The target is the N-terminal Ras-GEF domain of human Rap guanine nucleotide exchange factor 2: KGHIVIKGTSERLTMHLVEEHSVVDPTFIEDFLLTYRTFLSSPMEVGKKLLEWFNDPSLRDKVTRVVLLWVNNHFNDFEGDPAMTRFLEEFENNLEREKMGGHLRLLNIACAAK

The starting antibody Fv, numbered sequentially along each chain: VH: QVQLVQSGAEVKKPGASVKVSCKASGYTFTYNYIHWVRQAPGQGLEWMGRILPYDGYTKYAPRLQDRVTMTRDTSTSTVYMELSSLRSEDTAVYYCARQKNFHEIDYWGQGTTVTVSS VL: DVVMTQSPLSLPVTLGQPASISCKSSQSDLNPYSRGLIHWFQQRPGQSPRRLIYKGSKRASGVPDRFSGSGSGTDFTLKISRVEAEDVGVYYCMQGEMRPWTFGQGTRLEIK

This is the structural model for those sequences.
């Protein structure tokens, strides 16, 4: 334990969510989700990138894991923010389009647990 | 307190359209989905679709998607449901309902009776 | 579409006796949070539906404690410990797990 947030530009730090480093450094995603407000102005900046990256099949599983972790552990980022409500709707549409019903079910369950 | 007030009863002929309104109060209108659910006489509840007033995004039940349109007016905190090409089986009470969070409906409008008869 | 099957469809009950309404989902997957996506509504005669139980087991504001919800997986239950005259009406379950959201066909509760 003792993982460090990789220093860099806000864009580079955000891109690290989907790089192989995030797999090798399993705490990076959680650390990013705890701290991104120090270098990004809104959750929707992260949301836009995740929606974009979902369209790349090689990134899709990683992106989906990030979204599930975000909802499970940082749900406050979604409450009272209609842009993030819309983000979740769009992400659910993406999961449905890609026939990822199991992930869609997990996402809905995670939201309902809150 | 949260309240959804719907427009009055309508009588329509087959082939016409109907537009039902639902005025919301007691919360920040743009933050919550509004769902439309209908109930034919002596029948159960049928989900028709939902709208997010924030950006007007809609999702419709597949069997109705060719005939239903949902819109909103943020200046009056009002959503609308329009059903076109009416048939006798569209005779129903139409309800709007608020989604409190991602999967929870907490308040219902009083209902609007739409009667389709020749 | 996920089909929600309620039983019984008609439930005559003697005042003061318990009532139990079953709701079964056609969705076959089991998970520990599935009851959080099941909601129950009460529709009294001539009235709009009202929220009764949400997130599987939580009572809405103003709902007496004689109402309870339980269940997991595909099987869910609404119970009324002692039926009162005001409980007459139709009870619906609803799933919010999969689109489109779907309702059970309703259970009409009546006093014998």
């Amino acid at each position: 334990k003792g993982h460090i947030v990789i220093k860099g530009t806000s864009e580079r730090l955000t891109m690290h969510l989907v790089e192989e480093h995030s797999v090798v450094d399993p705490t990076f995603i959680e650390d990013f989700l705890l701290t991104y407000r120090t270098f990004l102005s809104s959750p929707m900046e992260v949301g836009k990138k995740l929606l974009e990256w979902f369209n790349d099949p090689s990134l899709r599983d990683k992106v989906t894991r990030v979204v599930l972790l975000w909802v499970n552990n940082h749900f406050n980022d979604f409450e009272g923010d209609p842009a993030m409500t819309r983000f979740l709707e769009e992400f659910e549409n993406n999961l449905e389009r890609e026939k990822m019903g199991g992930h869609l079910r997990l996402l809905n369950i995670a939201c309902a647990a809150k | 307190q949260v309240q959804l007030v719907q427009s009055g009863a309508e009588v329509k002929k087959p082939g016409a359209s109907v537009k039902v309104s639902c005025k919301a109060s007691g919360y920040t209108f743009t933050y919550n989905y509004i769902h439309w659910v209908r109930q034919a006489p002596g029948q159960g509840l049928e989900w028709m679709g939902r709208i997010l007033p924030y950006d007007g995004y809609t999702k419709y039940a597949p069997r109705l998607q060719d005939r239903v349109t949902m819109t909103r007016d943020t200046s009056t905190s009002t959503v609308y449901m329009e059903l076109s090409s009416l048939r006798s089986e569209d005779t129903a009470v139409y309800y709007c309902a608020r989604q409190k969070n991602f999967h929870e409906i907490d308040y219902w409008g009083q209902g609007t009776t739409v009667t389709v008869s020749s | 579409d996920v089909v929600m099957t309620q039983s019984p469809l008609s439930l005559p009950v003697t005042l003061g006796q318990p009532a139990s309404i079953s709701c079964k989902s056609s969705q076959s997957d089991l998970n520990p949070y599935s009851r959080g996506l099941i909601h129950w509504f009460q529709q009294r005669p001539g009235q709009s539906p009202r929220r009764l139980i949400y997130k599987g087991s939580k009572r809405a504001s103003g709902v007496p404690d004689r109402f309870s919800g339980s269940g997991s997986g595909t099987d869910f239950t609404l119970k009324i410990s002692r039926v009162e005259a005001e409980d007459v009406g139709v009870y619906y379950c609803m799933q919010g797990e999969m689109r489109p959201w779907t309702f059970g066909q309703g259970t009409r509760l009546e006093i014998k």

All structures and binding changes here are computed predictions, not lab measurements.

The light Lys55Leu variant is one to drop, as it is predicted to bind worse than the start. The lysine, in CDR-L2, donates a hydrogen bond to the backbone of target Lys114. Leucine has no side-chain donor and only grazes target Ala112, so the missing polar contact is a plausible cause.

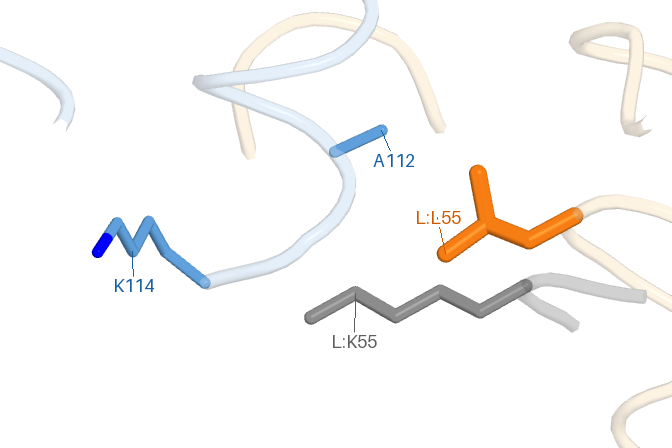
Light Lys55Leu beside target Ala112 and Lys114, with the old side chain gray, the new one orange and target residues blue. Each close-up shows one of several predicted models, with close polar atoms joined by dashes; the text counts only contacts that most of the models share.

Relative to the parent sequence, still the starting design, heavy Arg50His + Tyr54Phe makes a poorer predicted binder and is discarded. In CDR-H2, phenylalanine rests on target Pro82 and Ala83 just as tyrosine does. The likelier cost is at heavy 50, where a salt bridge to target Glu89 becomes a hydrogen bond.

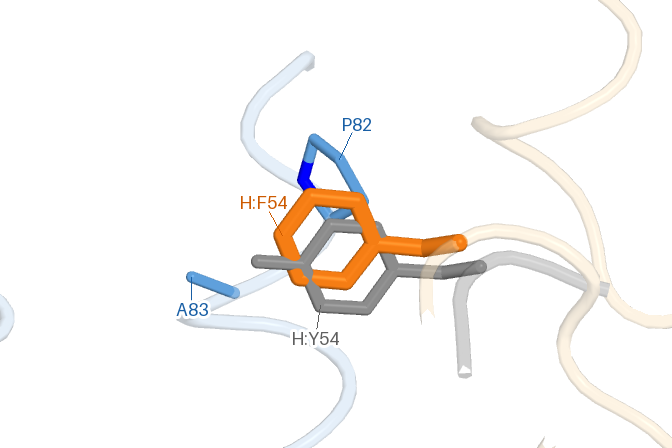
Heavy Tyr54Phe beside target Pro82 and Ala83.

Modelling heavy Tyr31Phe + Leu52Gln + His103Ser suggests far poorer binding, so the parent sequence stays. The original residues cover much of the site: heavy Tyr31 meets target Gly80 and Pro82, heavy Leu52 meets target Thr85 and Arg86, and heavy His103 meets target Asn108, Cys111 and Ala112. The mutant cannot be placed reliably, and this design alone cannot apportion the blame.

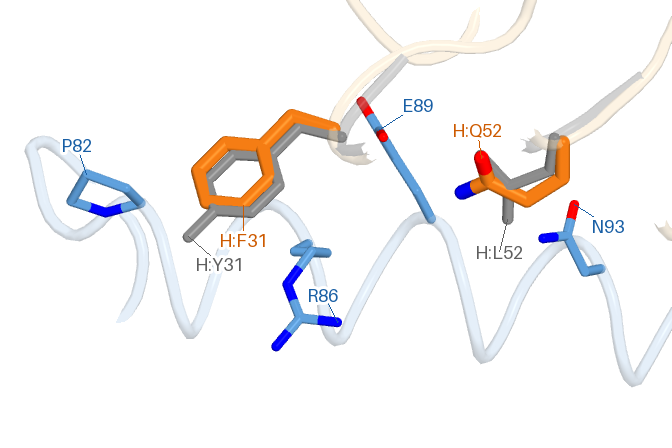
Heavy Tyr31Phe and Leu52Gln with target Pro82, Arg86, Glu89 and Asn93, the old binder overlaid on the new pose.

With heavy His103Phe + light Arg99Gly, predicted affinity falls sharply, and neither mutation is kept. Phenylalanine cannot reproduce the histidine's hydrogen bond to the backbone of target Asn108, while glycine gives up the arginine's salt bridges to target Glu89, Glu92 and Glu96. Either loss could matter, but the new pose is too uncertain to interpret.

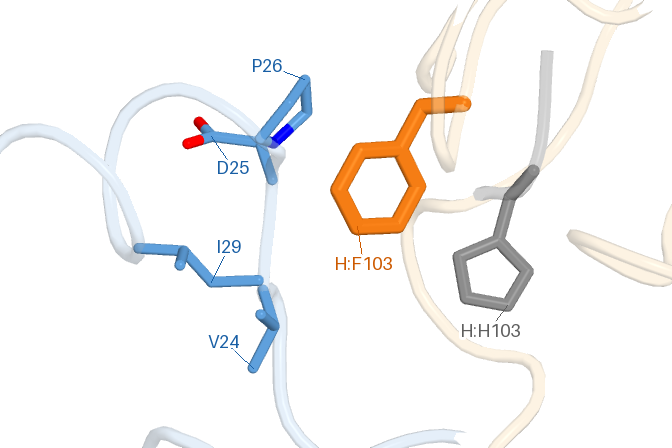
Heavy His103Phe with target Val24, Asp25, Pro26 and Ile29, the old binder overlaid on the new pose.

The light Gln27Tyr + Glu97Gln + Arg99Lys variant brings no predicted gain or loss and is set aside. Light 97 loses its salt bridge to target Arg105, but the new tyrosine lies against that arginine and hydrogen-bonds to it, perhaps compensating. The lysine preserves the charge pairing with target Glu89 and Glu92, though not with Glu96.

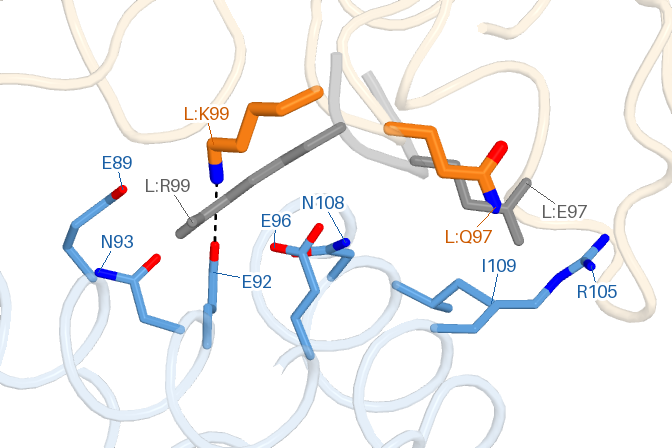
Light Arg99Lys and Glu97Gln among target Glu89, Glu92, Glu96, Arg105 and Asn108.

Compared with the parent sequence, heavy Tyr33Leu makes a better predicted binder and is carried forward. The CDR-H1 tyrosine contacts target Thr85 and Glu89, hydrogen-bonding to the latter. Leucine keeps only the packing against Glu89, while heavy Tyr57 gains contact with target Glu90. A smaller nonpolar side chain may let the neighboring loop settle against this helix, outweighing the lost bond.

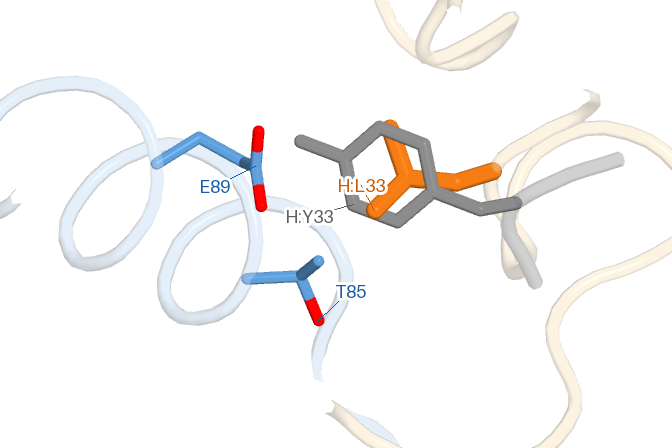
Heavy Tyr33Leu beside target Thr85 and Glu89.

Predictions for heavy Leu52Asp + Tyr54Met point to far weaker binding, and the pair is rejected. In the parent sequence, the leucine lies on target Thr85 and Arg86, and the tyrosine on target Pro82 and Ala83. No dependable pose emerges, but burying a carboxylate in place of leucine could be costly, as could taking an aromatic ring away from proline.

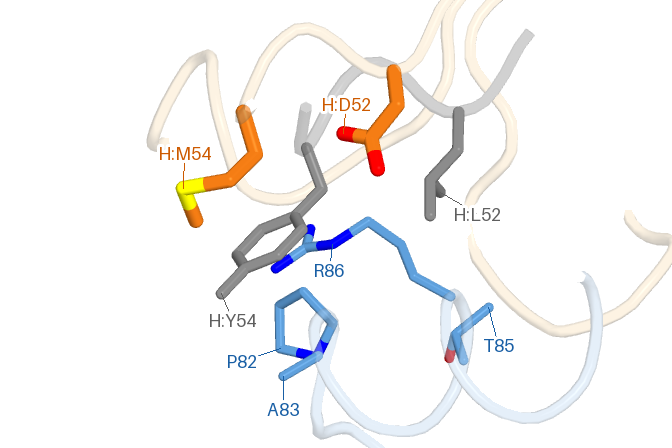
Heavy Leu52Asp and Tyr54Met with target Pro82, Ala83, Thr85 and Arg86.

After heavy Tyr31Asn + light Gly96Ala + light Glu97Thr, computed affinity holds steady, and the parent sequence stands. Asparagine lets go of target Gly80 but stays on Pro82, and alanine only brushes target Asn108. Threonine retains the packing on target Arg105 and the hydrogen bond to Asn108, which comes from the binder's backbone and so need not depend on glutamate.

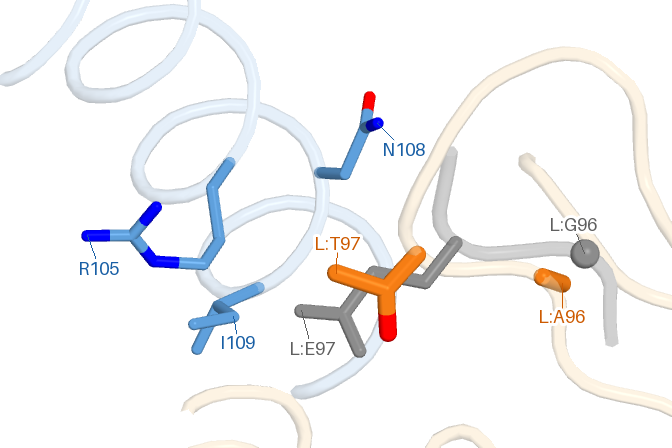
Light Glu97Thr and Gly96Ala near target Arg105, Asn108 and Ile109.

The heavy Tyr31Asn + light Ser34Val + light Gly36Leu variant is a keeper, predicted to bind slightly better. Neither CDR-L1 position has a steady target contact beforehand. Now the leucine rests on target Ala113, and the valine skims target Arg105 and Ile109, while the asparagine loosens contact with target Gly80 and Pro82. Added nonpolar contact at the helix end may help, though no mutation is tested alone.

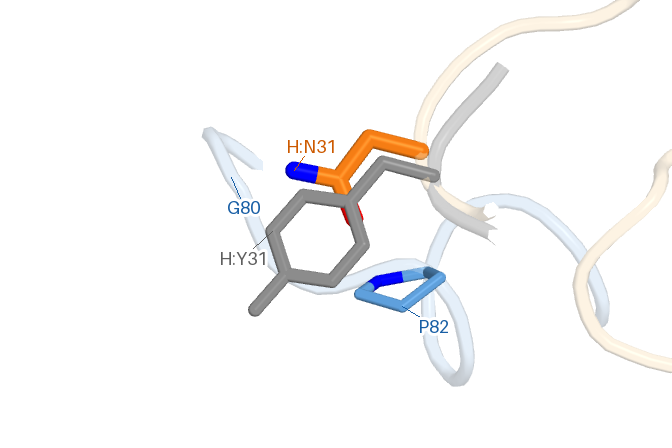
Heavy Tyr31Asn beside target Gly80 and Pro82.

Against this updated parent sequence, light Glu97Thr + Arg99Ser gives a slightly better predicted binder and is adopted. CDR-L3 surrenders its salt bridges to target Arg105, Glu89 and Glu92. Threonine keeps the packing on Arg105 and the backbone bond to target Asn108, while serine hardly reaches the target. Heavy Lys59 gains a hydrogen bond to target Asn93, but the contacts do not clearly explain the improvement.

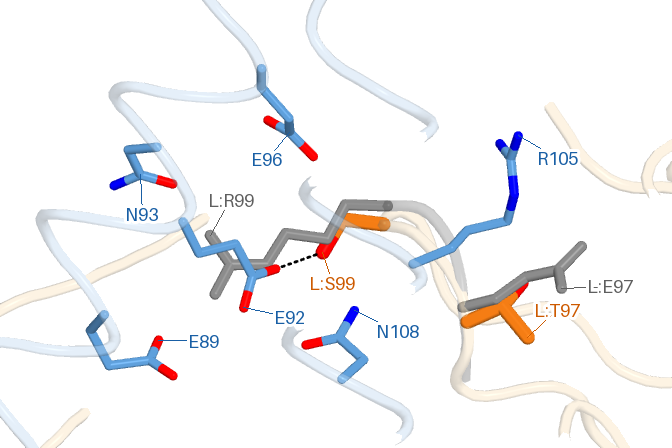
Light Glu97Thr and Arg99Ser among target Glu89, Glu92, Glu96, Arg105 and Asn108.

Modelling heavy Lys59Asn + light Leu36Trp suggests much poorer binding, with no trustworthy pose, so both are dropped. The lysine bonds to target Asn93 and pairs with target Glu96, a salt bridge that neutral asparagine cannot make. Tryptophan may also be too bulky for the leucine's place on target Ala112 and Ala113.

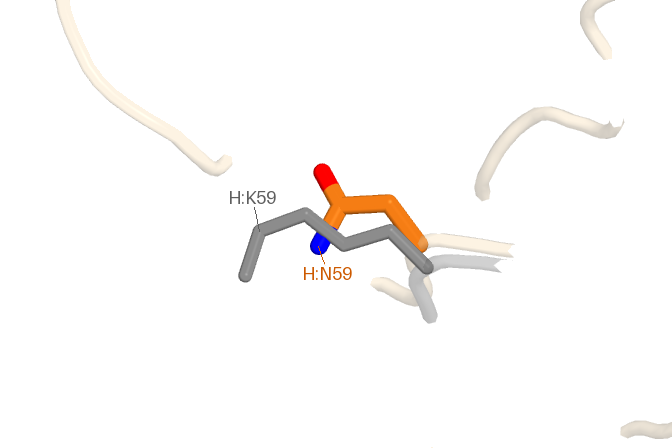
Heavy Lys59Asn, with the old binder overlaid on the new pose.

With light Tyr33Met, expected affinity stays level, and the tyrosine is retained. Its ring lies against target Ile109, which methionine scarcely touches. Either that packing contributes little, or shifts elsewhere offset it, such as a new hydrogen bond from heavy His103 to target Glu92.

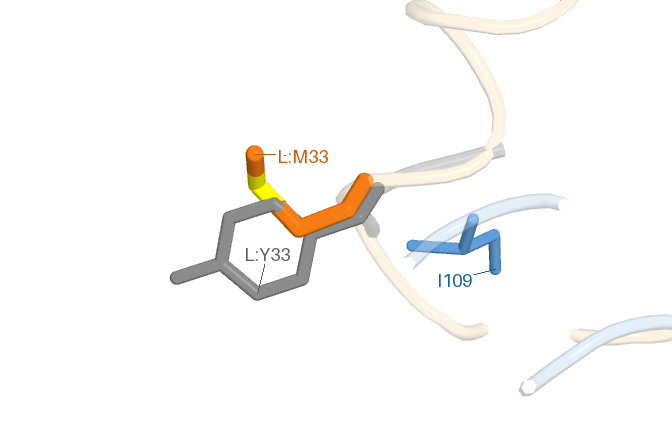
Light Tyr33Met beside target Ile109.

The heavy Asn31Ser + light Tyr33Asn variant is a predicted tie, leaving the parent sequence in place. Both side chains shrink, and their respective contacts with target Pro82 and Ile109 become faint. Neither position seems to bear much of the load.

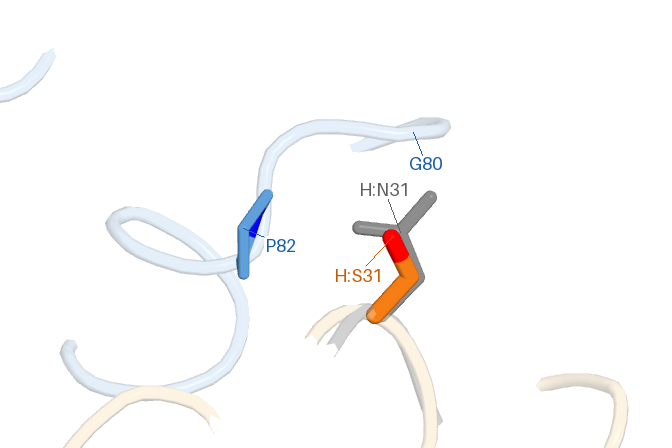
Heavy Asn31Ser beside target Gly80 and Pro82.

Relative to the parent sequence, heavy Leu52Gln makes a far poorer predicted binder and is rejected. The leucine sits against target Thr85 and Arg86, and replacing it is enough to leave the binding pose uncertain. It probably covers the nonpolar parts of those side chains, a job that suits a polar amide badly. This could also explain the earlier losses in designs with glutamine or aspartate here.

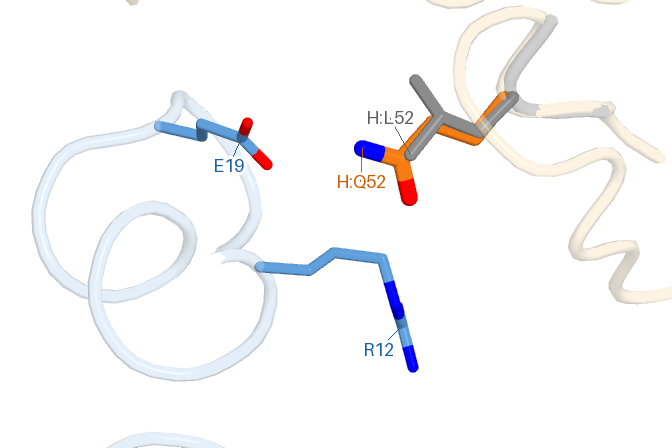
Heavy Leu52Gln with target Arg12 and Glu19, the old binder overlaid on the new pose.

Predictions for heavy Gln99Asn + light Gly96Ala + light Ser99Gly suggest unchanged binding, so none is taken up. Heavy 99 has no lasting target contact in either form, and light 96 remains at the fringe of target Asn108. Glycine at light 99 swaps the serine's glancing contacts for a backbone hydrogen bond to target Glu96, with no evident net benefit.

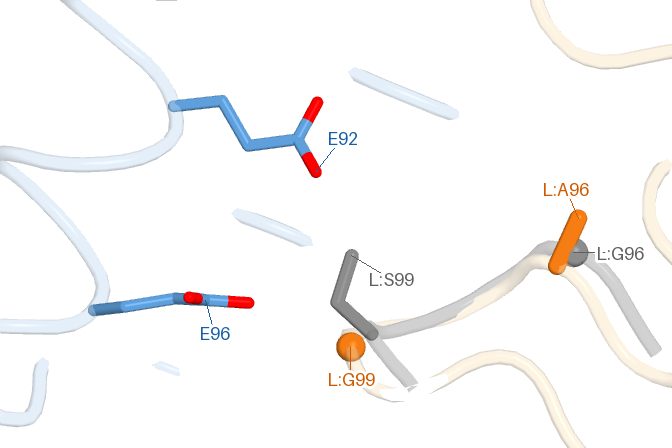
Light Ser99Gly and Gly96Ala with target Glu92 and Glu96.

When light Lys55Asp is introduced, modelled affinity falls, and the lysine stays. In this parent sequence it leans on target Ala112 and hydrogen-bonds to that residue's backbone, whereas aspartate makes no stable contact. Together with the leucine result, this suggests that backbone carbonyls at the end of the target helix favor a long, positively charged donor.

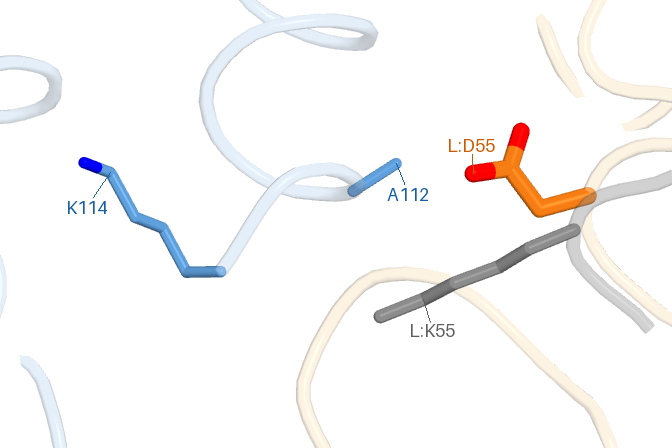
Light Lys55Asp near target Ala112 and Lys114.

The heavy Tyr54Phe variant shows no computed gain or loss and is not carried forward. Both rings cover target Pro82 and Ala83, so the hydroxyl looks dispensable. That points to heavy Arg50His as the probable liability in the earlier pair, although the parent sequence has since changed.

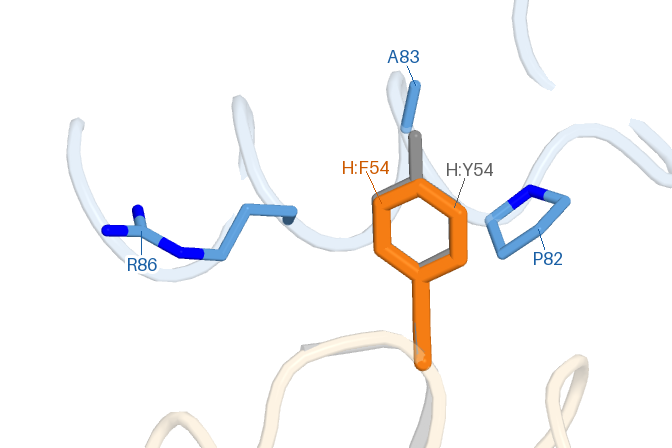
Heavy Tyr54Phe with target Pro82, Ala83 and Arg86.

The best design overall combines heavy Tyr31Asn + Tyr33Leu with light Ser34Val + Gly36Leu + Glu97Thr + Arg99Ser and is predicted to bind far better than the start, with a confidently modelled interface: VH: QVQLVQSGAEVKKPGASVKVSCKASGYTFTNNLIHWVRQAPGQGLEWMGRILPYDGYTKYAPRLQDRVTMTRDTSTSTVYMELSSLRSEDTAVYYCARQKNFHEIDYWGQGTTVTVSS VL: DVVMTQSPLSLPVTLGQPASISCKSSQSDLNPYVRLLIHWFQQRPGQSPRRLIYKGSKRASGVPDRFSGSGSGTDFTLKISRVEAEDVGVYYCMQGTMSPWTFGQGTRLEIK

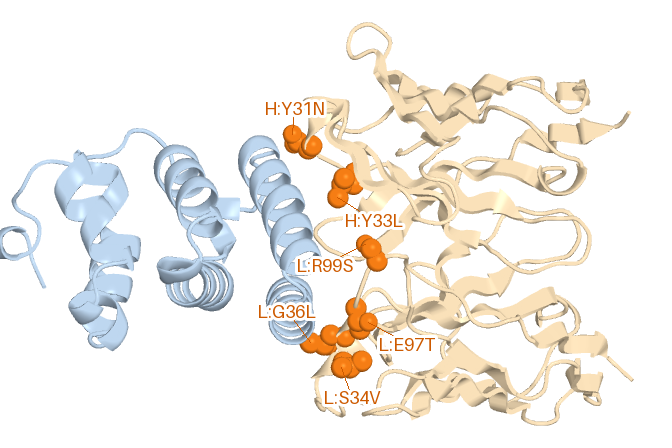
The whole final complex, with the target pale blue, the binder pale orange and side chains that differ from the start as orange spheres.

For this target, the predictions favor close packing along the helix running from Pro82 to Glu96. That means leucine at heavy 52, leucine over tyrosine at heavy 33, and probably an aromatic ring at heavy 54. Heavy Arg50 and Lys59 pair with the helix's glutamates and look worth keeping, as does heavy His103 against target Asn108, although each is changed only alongside other mutations. Heavy Asp55, Tyr57 and Phe102 also line the interface but remain untested.

On the light chain, the models prefer lysine at 55 for the target backbone near Ala112, and the modest gains come from combinations containing leucine at 36 or small neutral residues at 97 and 99. Heavy 31 and light 33 tolerate varied side chains, and the CDR-L3 salt bridges appear optional. The clearest things to avoid are a polar residue at heavy 52 and a nonpolar or acidic replacement for light Lys55.